Engineer: The target is zinc D-Ala-D-Ala carboxypeptidase, or one domain of it, and the binder is a 94-residue minibinder.

Target: MNTAHFKEKEFACKCCGETKPNSELMAVLQLVRLHFNKPVVITSSYRCQKHNKAVGGASKSKHLEGIAADIQVKDIEPMEVYHLLDSIFPNHYGIGSYKTFTHIDVRPTKARW

Starting binder: VERLRRIAERKIRLLKALIEFLKERDEKETRKTIVEDVEDLKELIEQPGHFRVFIAFLSVAITKIYKAFTKEDKEKLEKKYGITEEEIKRILKE

Structure prediction before any mutation:
């Protein structure tokens, strides 16, 4: 599944190249791209078990399920991306702000950090 | 589902009107990007869990286009298309 702004391989695990495409996640990222009109870089999305352990990821990480992405938006602070997603989806999804990226996952519950 | 569908339909109708307005201004780059994004997301509208994201996308698209309008654009939109700022705000709050 590819869109105008995102290729399926951009969500692939960095170590093995496997993908677990998620159309809901891609749609959320399309929204981020539309809002800022800036390139959206996916720094990490699907992680296989091996890769997740290698980068110190949690055993229940949403990246293992293929429903999470860590993103950077060119010239936009991670906190601004966080606020956009939180304002649009105030009662849904996992959203976290870090120094260099924003985490978004399409979990069925609400989580913020 | 029927409530969400009606909300989406109103936002789609508003978005289409704003896109037609952009055609009169020859804003090809902005129009092309939005059209491509809408087409990519229309395939998701028939999936039960995706209405939330699609409706949010429509609202962002409407807001982005409308906020780019000058005061003169907004007056022309109101006079020519009958679309007021109050109506847009009402539709966006859905």
């Amino acid at each position: 599944m590819n869109t105008a702004h995102f290729k399926e391989k951009e969500f692939a695990c960095k170590c093995c190249g496997e993908t677990k495409p998620n159309s809901e996640l891609m749609a959320v990222l399309q929204l981020v791209r539309l809002h800022f009109n800036k390139p959206v870089v996916i720094t990490s999305s699907y992680r296989c078990q091996k890769h997740n352990k290698a980068v110190g990821g949690a055993s229940k990480s949403k990246h293992l399920e293929g429903i999470a992405a860590d993103i950077q938006v060119k010239d936009i602070e991670p906190m601004e991306v966080y606020h956009l997603l939180d304002s649009i989806f105030p009662n849904h999804y996992g959203i976290g702000s870090y120094k260099t990226f924003t985490h978004i996952d399409v979990r069925p519950t609400k989580a913020r950090w | 589902v029927e409530r969400l569908r009606r909300i989406a339909e109103r936002k789609i109708r508003l978005l289409k009107a704003l896109i037609e307005f952009l055609k009169e201004r020859d804003e090809k780059e902005t129009r092309k990007t939005i059209v491509e994004d809408v087409e990519d997301l229309k395939e998701l509208i028939e999936q039960p869990g995706h209405f939330r994201v699609f409706i949010a996308f429509l609202s962002v698209a409407i807001t982005k286009i409308y906020k780019a309008f000058t005061k003169e654009d907004k007056e022309k939109l109101e006079k020519k298309y009958g679309i007021t700022e109050e109506e847009i705000k009402r539709i966006l709050k859905e």

Where do they meet?

Analyst: Mainly along the target's helical stretch from Ser23 to His35, and at its loop residues Phe89 and His92. The binder presents its second and third helices and the loop between them. All structures and binding effects here are computed, not measured, and may be mistaken.

Engineer: Does changing the binder's valine 53 to leucine raise binding?

Analyst: It doesn't; predicted binding falls. Val53, on the third helix, rests against the target's Ala27 and Val28. With leucine, no reliable binding arrangement emerges, suggesting little room for a longer side chain.

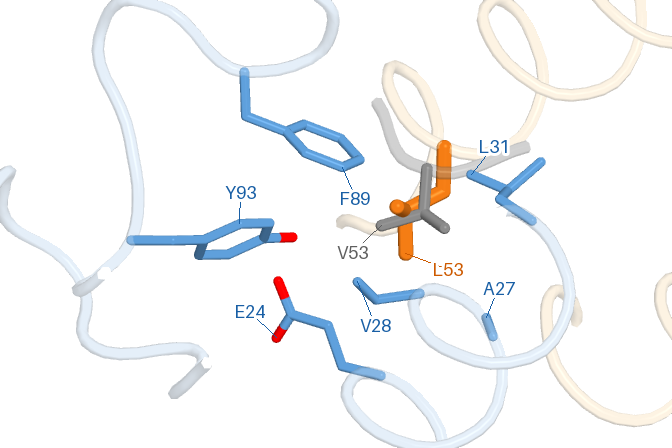
Valine 53 to leucine near the target's Ala27 and Val28, with the old side chain gray, the new one orange and target residues blue. Only one of the repeated predictions is pictured each time, with dashes for its possible hydrogen bonds; the description keeps to bonds found in a majority of the models.

Engineer: Consider aspartate 37 to glutamate. Does it raise, lower or preserve binding?

Analyst: It preserves predicted binding. Asp37, on the second helix, hydrogen-bonds to the target's His5. The longer glutamate keeps that bond and leans on the target's His5 and Leu34, without evident benefit.

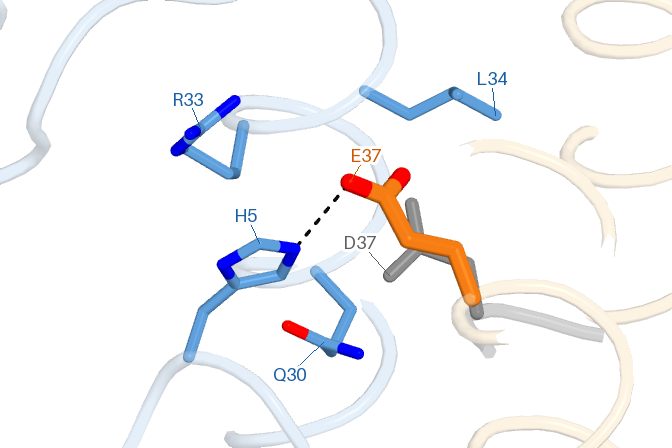
Aspartate 37 to glutamate, with the target's His5 and Leu34.

Engineer: Should I prioritize valine 1 to asparagine with leucine 44 to threonine?

Analyst: Yes, predicted binding rises. Position 1 makes no lasting target contact either way. On the second helix, Leu44 lies against the target's Ala27, while Thr44 meets Ser23 instead. A small polar side chain may suit that serine, but the edits' effects can't be separated. This design becomes the parent.

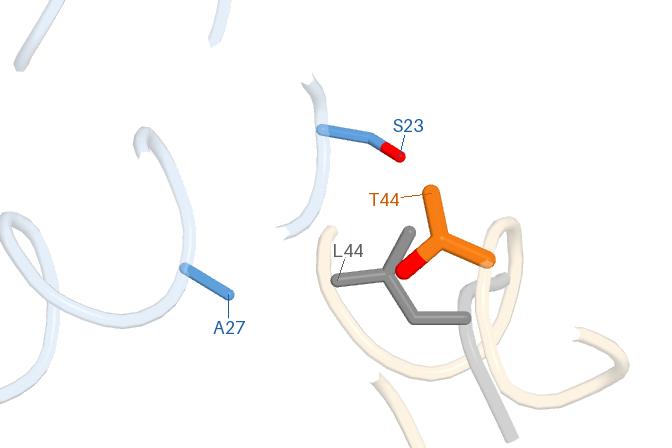
Leucine 44 to threonine, with the target's Ser23 and Ala27.

Engineer: How would you classify aspartate 40 to glutamate with lysine 64 to arginine?

Analyst: Neutral for predicted affinity. Glu40, on the second helix, keeps aspartate's hydrogen bond to the target's Ala4 backbone. On the third helix, Lys64 bonds to the backbone of the target's Leu34 and His35; arginine trades the His35 bond for one to the target's Asn37. Both edits conserve charge, and neither is kept.

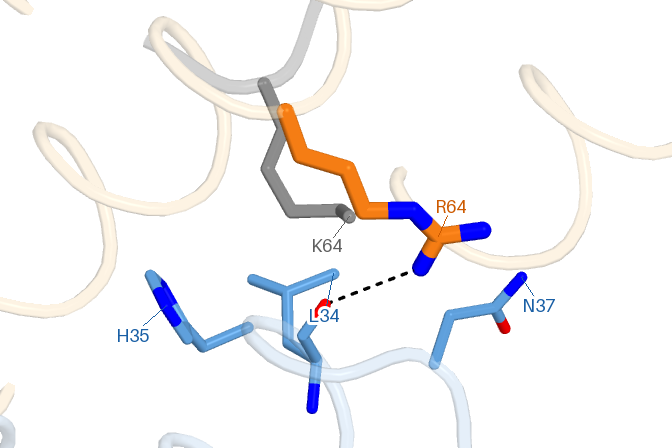
Lysine 64 to arginine, with the target's Leu34, His35 and Asn37.

Engineer: Does aspartate 40 to tyrosine with arginine 52 to leucine improve complementarity?

Analyst: No, modelled binding is about level. Tyr40 gives up the target's Thr3 and Ala4 and only grazes Gln30. On the third helix, Leu52 loses arginine's salt bridge to the target's Glu24 and hydrogen bond to His92, but still lies against Phe89 and His92. The binder's Asp37 gains a bond to the target's Gln30, which may compensate. The parent stays.

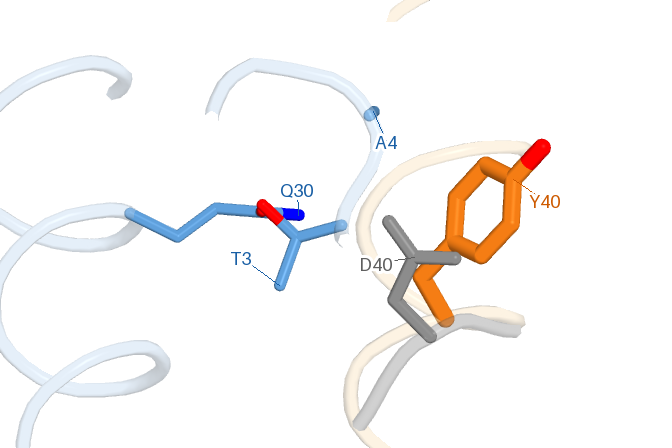
Aspartate 40 to tyrosine, with the target's Thr3, Ala4 and Gln30.

Engineer: Say whether valine 53 to leucine raises binding in the current parent.

Analyst: It doesn't; it lowers predicted binding. Val53 here touches the target's Phe89 as well as Ala27 and Val28. Leucine again leaves the complex uncertain, consistent with a tight space.

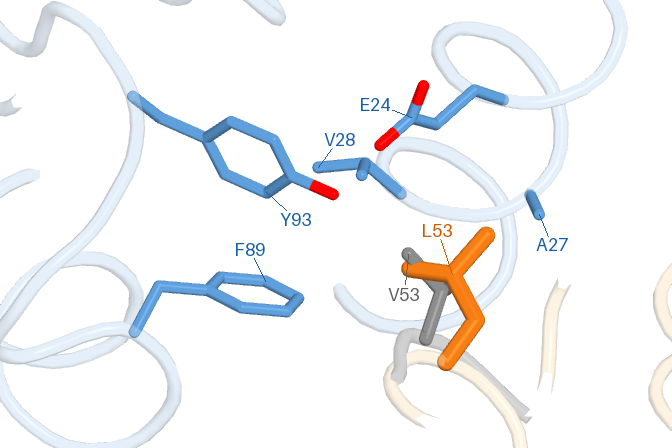
Valine 53 to leucine, with the target's Ala27, Val28 and Phe89.

Engineer: Consider aspartate 37 to leucine with alanine 56 to methionine. What happens to binding?

Analyst: Predicted binding drops sharply, and the binder has no dependable placement. Leucine cannot make Asp37's hydrogen bond to the target's His5. Ala56, on the third helix, sits against the target's Phe89, where methionine may be too bulky. Either edit could be responsible.

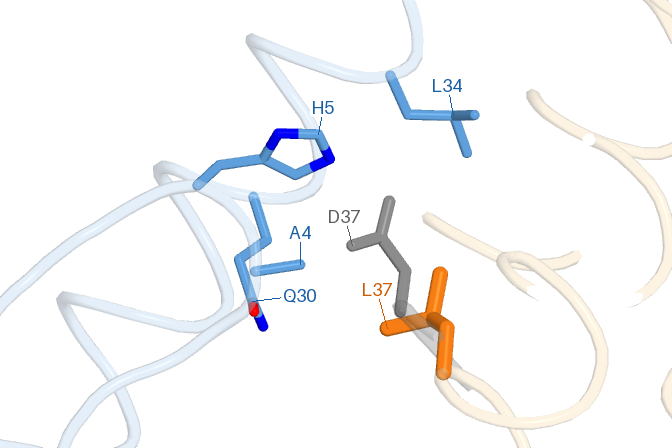
Aspartate 37 to leucine, with the variant overlaid on the earlier design's pose near the target's His5 and Leu34.

Engineer: Should I prioritize isoleucine 34 to methionine?

Analyst: No, predicted binding falls. The binder's Ile34, on the second helix, just brushes the target's Leu34, and methionine holds no contact. The binder's Leu41 also loses the target's Ala27, so the edit may disturb how this helix sits.

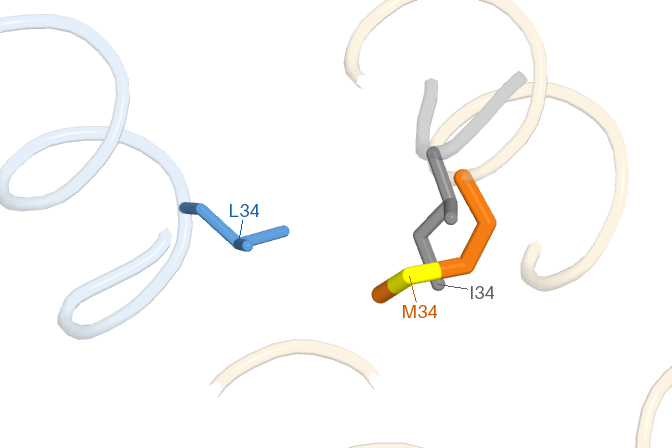
The binder's isoleucine 34 to methionine, beside the target's Leu34.

Engineer: Classify glutamate 36 to threonine with glycine 49 to leucine.

Analyst: Affinity-reducing, as modelled. Glu36, on the second helix, skims the target's Ala4, and Gly49, in the loop, skims its Glu24 and Tyr93. Neither replacement keeps a contact, though the binder's Asp40 gains packing against Ala4. Such faint contacts explain little; the loop may need glycine's flexibility, but neither edit is tested alone.

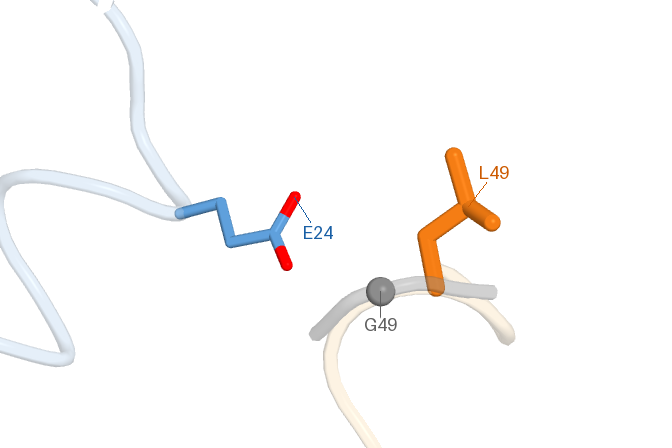
Glycine 49 to leucine, with the target's Glu24.

Engineer: Does lysine 64 to valine improve the fit?

Analyst: No, predicted binding is essentially unchanged. Valine loses lysine's hydrogen bonds to the backbone of the target's Leu34 and His35 and touches those residues only lightly. The bonds seem dispensable, but the parent keeps its lysine.

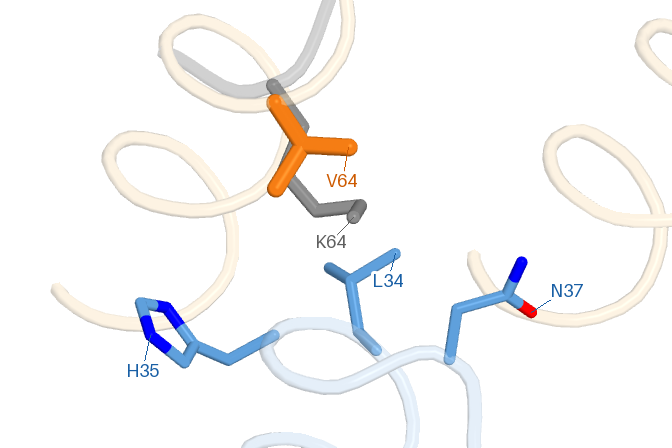
Lysine 64 to valine, with the target's Leu34, His35 and Asn37.

Engineer: Say whether leucine 41 to glutamate with arginine 52 to threonine raises binding.

Analyst: It doesn't; predicted binding is flat. On the second helix, position 41 leaves the target's Ala27 to hydrogen-bond with Gln30 and lie against Leu34. Thr52 keeps the target's Phe89 and His92 but loses the Glu24 salt bridge. The binder's Ile45 and Val53 gain the target's Leu31, while its Asp40 lets go of Thr3 and Ala4. Gains and losses may cancel, and the parent stands.

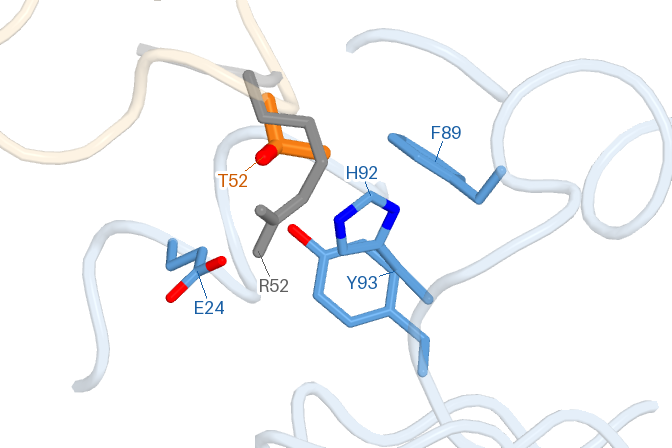
Arginine 52 to threonine, with the target's Glu24, Phe89 and His92.

Engineer: Consider proline 48 to leucine. Does it raise, lower or preserve binding?

Analyst: It raises predicted binding greatly. Pro48, at the end of the second helix, has no lasting target contact, and leucine only grazes the target's Ser23 and Ala27. More changes elsewhere: the binder's Leu41 moves from the target's Ala27 to Gln30 and Leu34, Val53 gains the target's Leu31, and Asp40 releases Thr3 and Ala4. Removing proline's backbone constraint may let the helices settle differently. This is the new parent.

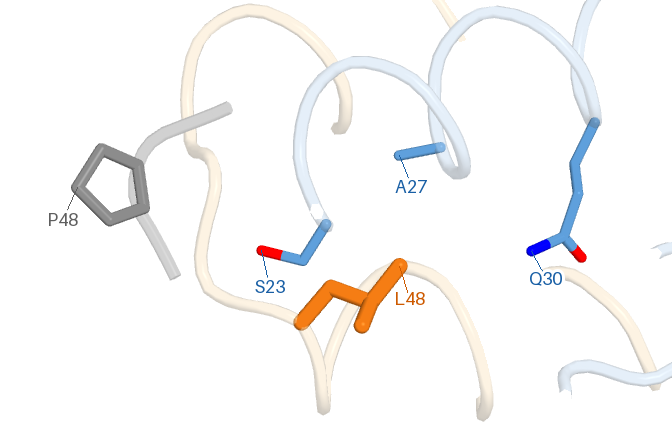
Proline 48 to leucine, with the old binder overlaid on the new pose near the target's Ser23, Ala27 and Gln30.

Engineer: On this parent, should I prioritize lysine 64 to valine?

Analyst: Yes, predicted binding rises. Valine again gives up the backbone hydrogen bonds, but now packs against the target's Leu34 and His35. The binder's Leu48 settles onto the target's Ser23, although its His50 loses a backbone bond to Glu24 and its Val53 loses Leu31. The earlier repositioning may be what lets a short nonpolar side chain help here. The edit is carried forward.

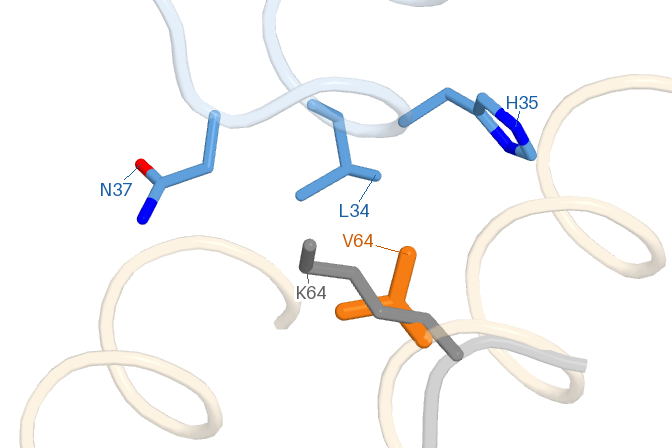
Lysine 64 to valine, with the target's Leu34 and His35.

Engineer: How does phenylalanine 57 to histidine classify?

Analyst: Strongly affinity-reducing in the prediction, with no convincing bound arrangement. Phe57, on the third helix, covers the target's Leu31 and Leu34. Histidine is smaller and polar, and those leucine side chains offer it no hydrogen-bond partner, which probably explains the loss.

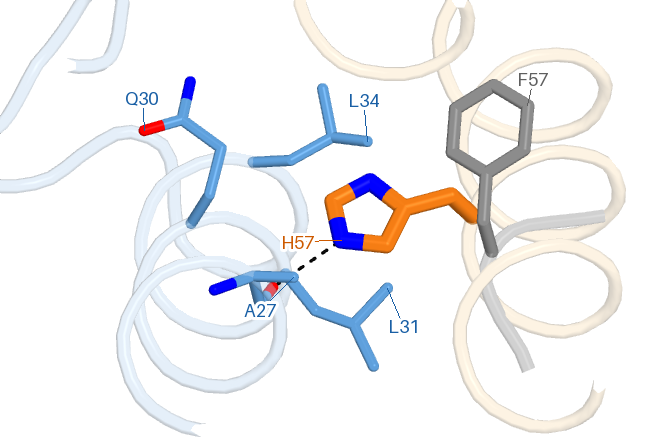
Phenylalanine 57 to histidine, with the target's Leu31 and Leu34.

Engineer: Does valine 60 to methionine improve complementarity?

Analyst: No, predicted binding is far worse. Val60, on the third helix, nestles among the target's Leu34, His35 and Ile88. Methionine is also nonpolar yet yields no trustworthy complex, so its length is the likely problem.

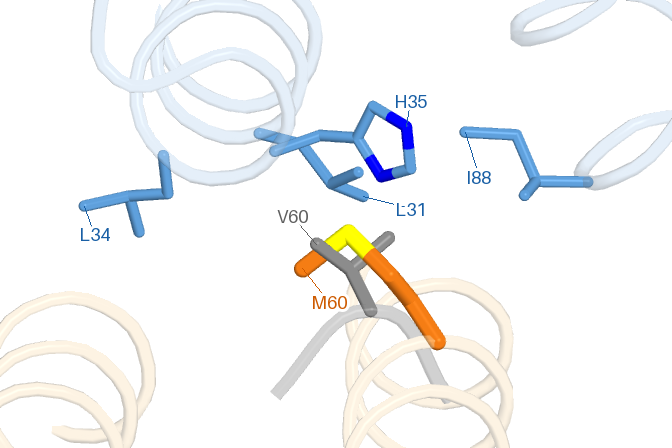
Valine 60 to methionine, with the target's Leu34, His35 and Ile88.

Engineer: Say whether threonine 33 to glutamate with aspartate 37 to glutamate raises binding.

Analyst: It does, in the prediction. Position 33, on the second helix, stays clear of the target either way. Asp37 now only brushes the target's Leu34, whereas the longer Glu37 packs against it. That may help, but the edit alone was neutral in the starting binder, so credit stays with the pair. Both are kept.

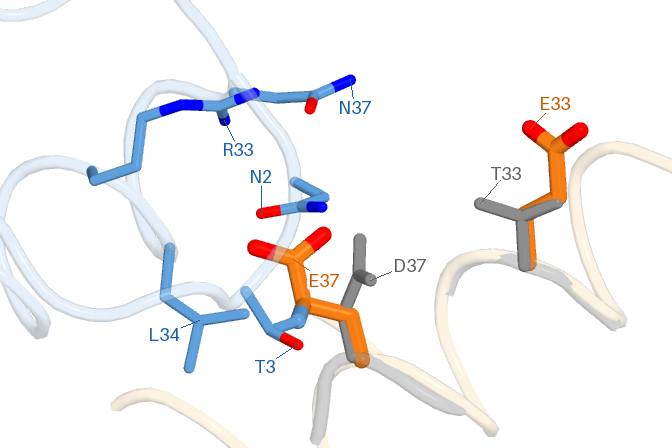
Aspartate 37 to glutamate and threonine 33 to glutamate, with the target's Arg33, Leu34 and Asn37.

Engineer: Consider valine 53 to glutamate. What does it do to binding?

Analyst: It lowers predicted binding severely, leaving no credible placement. Val53 sits against the target's Ala27, Leu31 and Phe89. Glutamate probably overfills that space, as leucine seems to, and would also bury a charge among nonpolar groups.

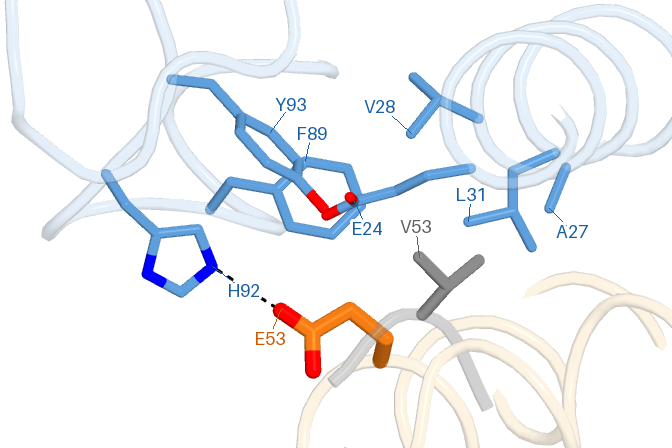
Valine 53 to glutamate, with the target's Ala27, Leu31 and Phe89.

Engineer: Which design is best overall?

Analyst: The current parent, whose new residues are Asn1, Glu33, Glu37, Thr44, Leu48 and Val64. It is predicted to bind far better than the start, with a confidently modelled interface.

Final binder: NERLRRIAERKIRLLKALIEFLKERDEKETRKEIVEEVEDLKETIEQLGHFRVFIAFLSVAITVIYKAFTKEDKEKLEKKYGITEEEIKRILKE

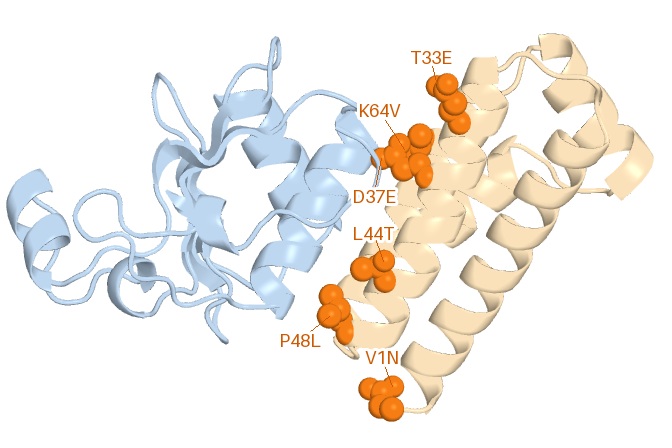
The final complex, with the target pale blue, the binder pale orange and side chains that differ from the start as orange spheres.

Engineer: What does this target want from a binder?

Analyst: The predictions favor a close nonpolar fit along the binder's third helix: compact valines at 53 and 60, phenylalanine at 57 and probably a small residue at 56. These cover the target's Ala27, Leu31, Leu34, His35, Ile88 and Phe89. They also favor leucine over proline at binder position 48 and, with that in place, valine at 64. The binder's Glu37, Val38 and Leu41 add packing on the target's Leu34.

At the polar edge, the binder's His50 and Arg52 engage the target's Ser23, Glu24 and His92, though paired edits suggest that the salt bridge is replaceable. The predictions argue against longer side chains at binder positions 53 and 60, charge at 53, histidine at 57 and methionine at 34.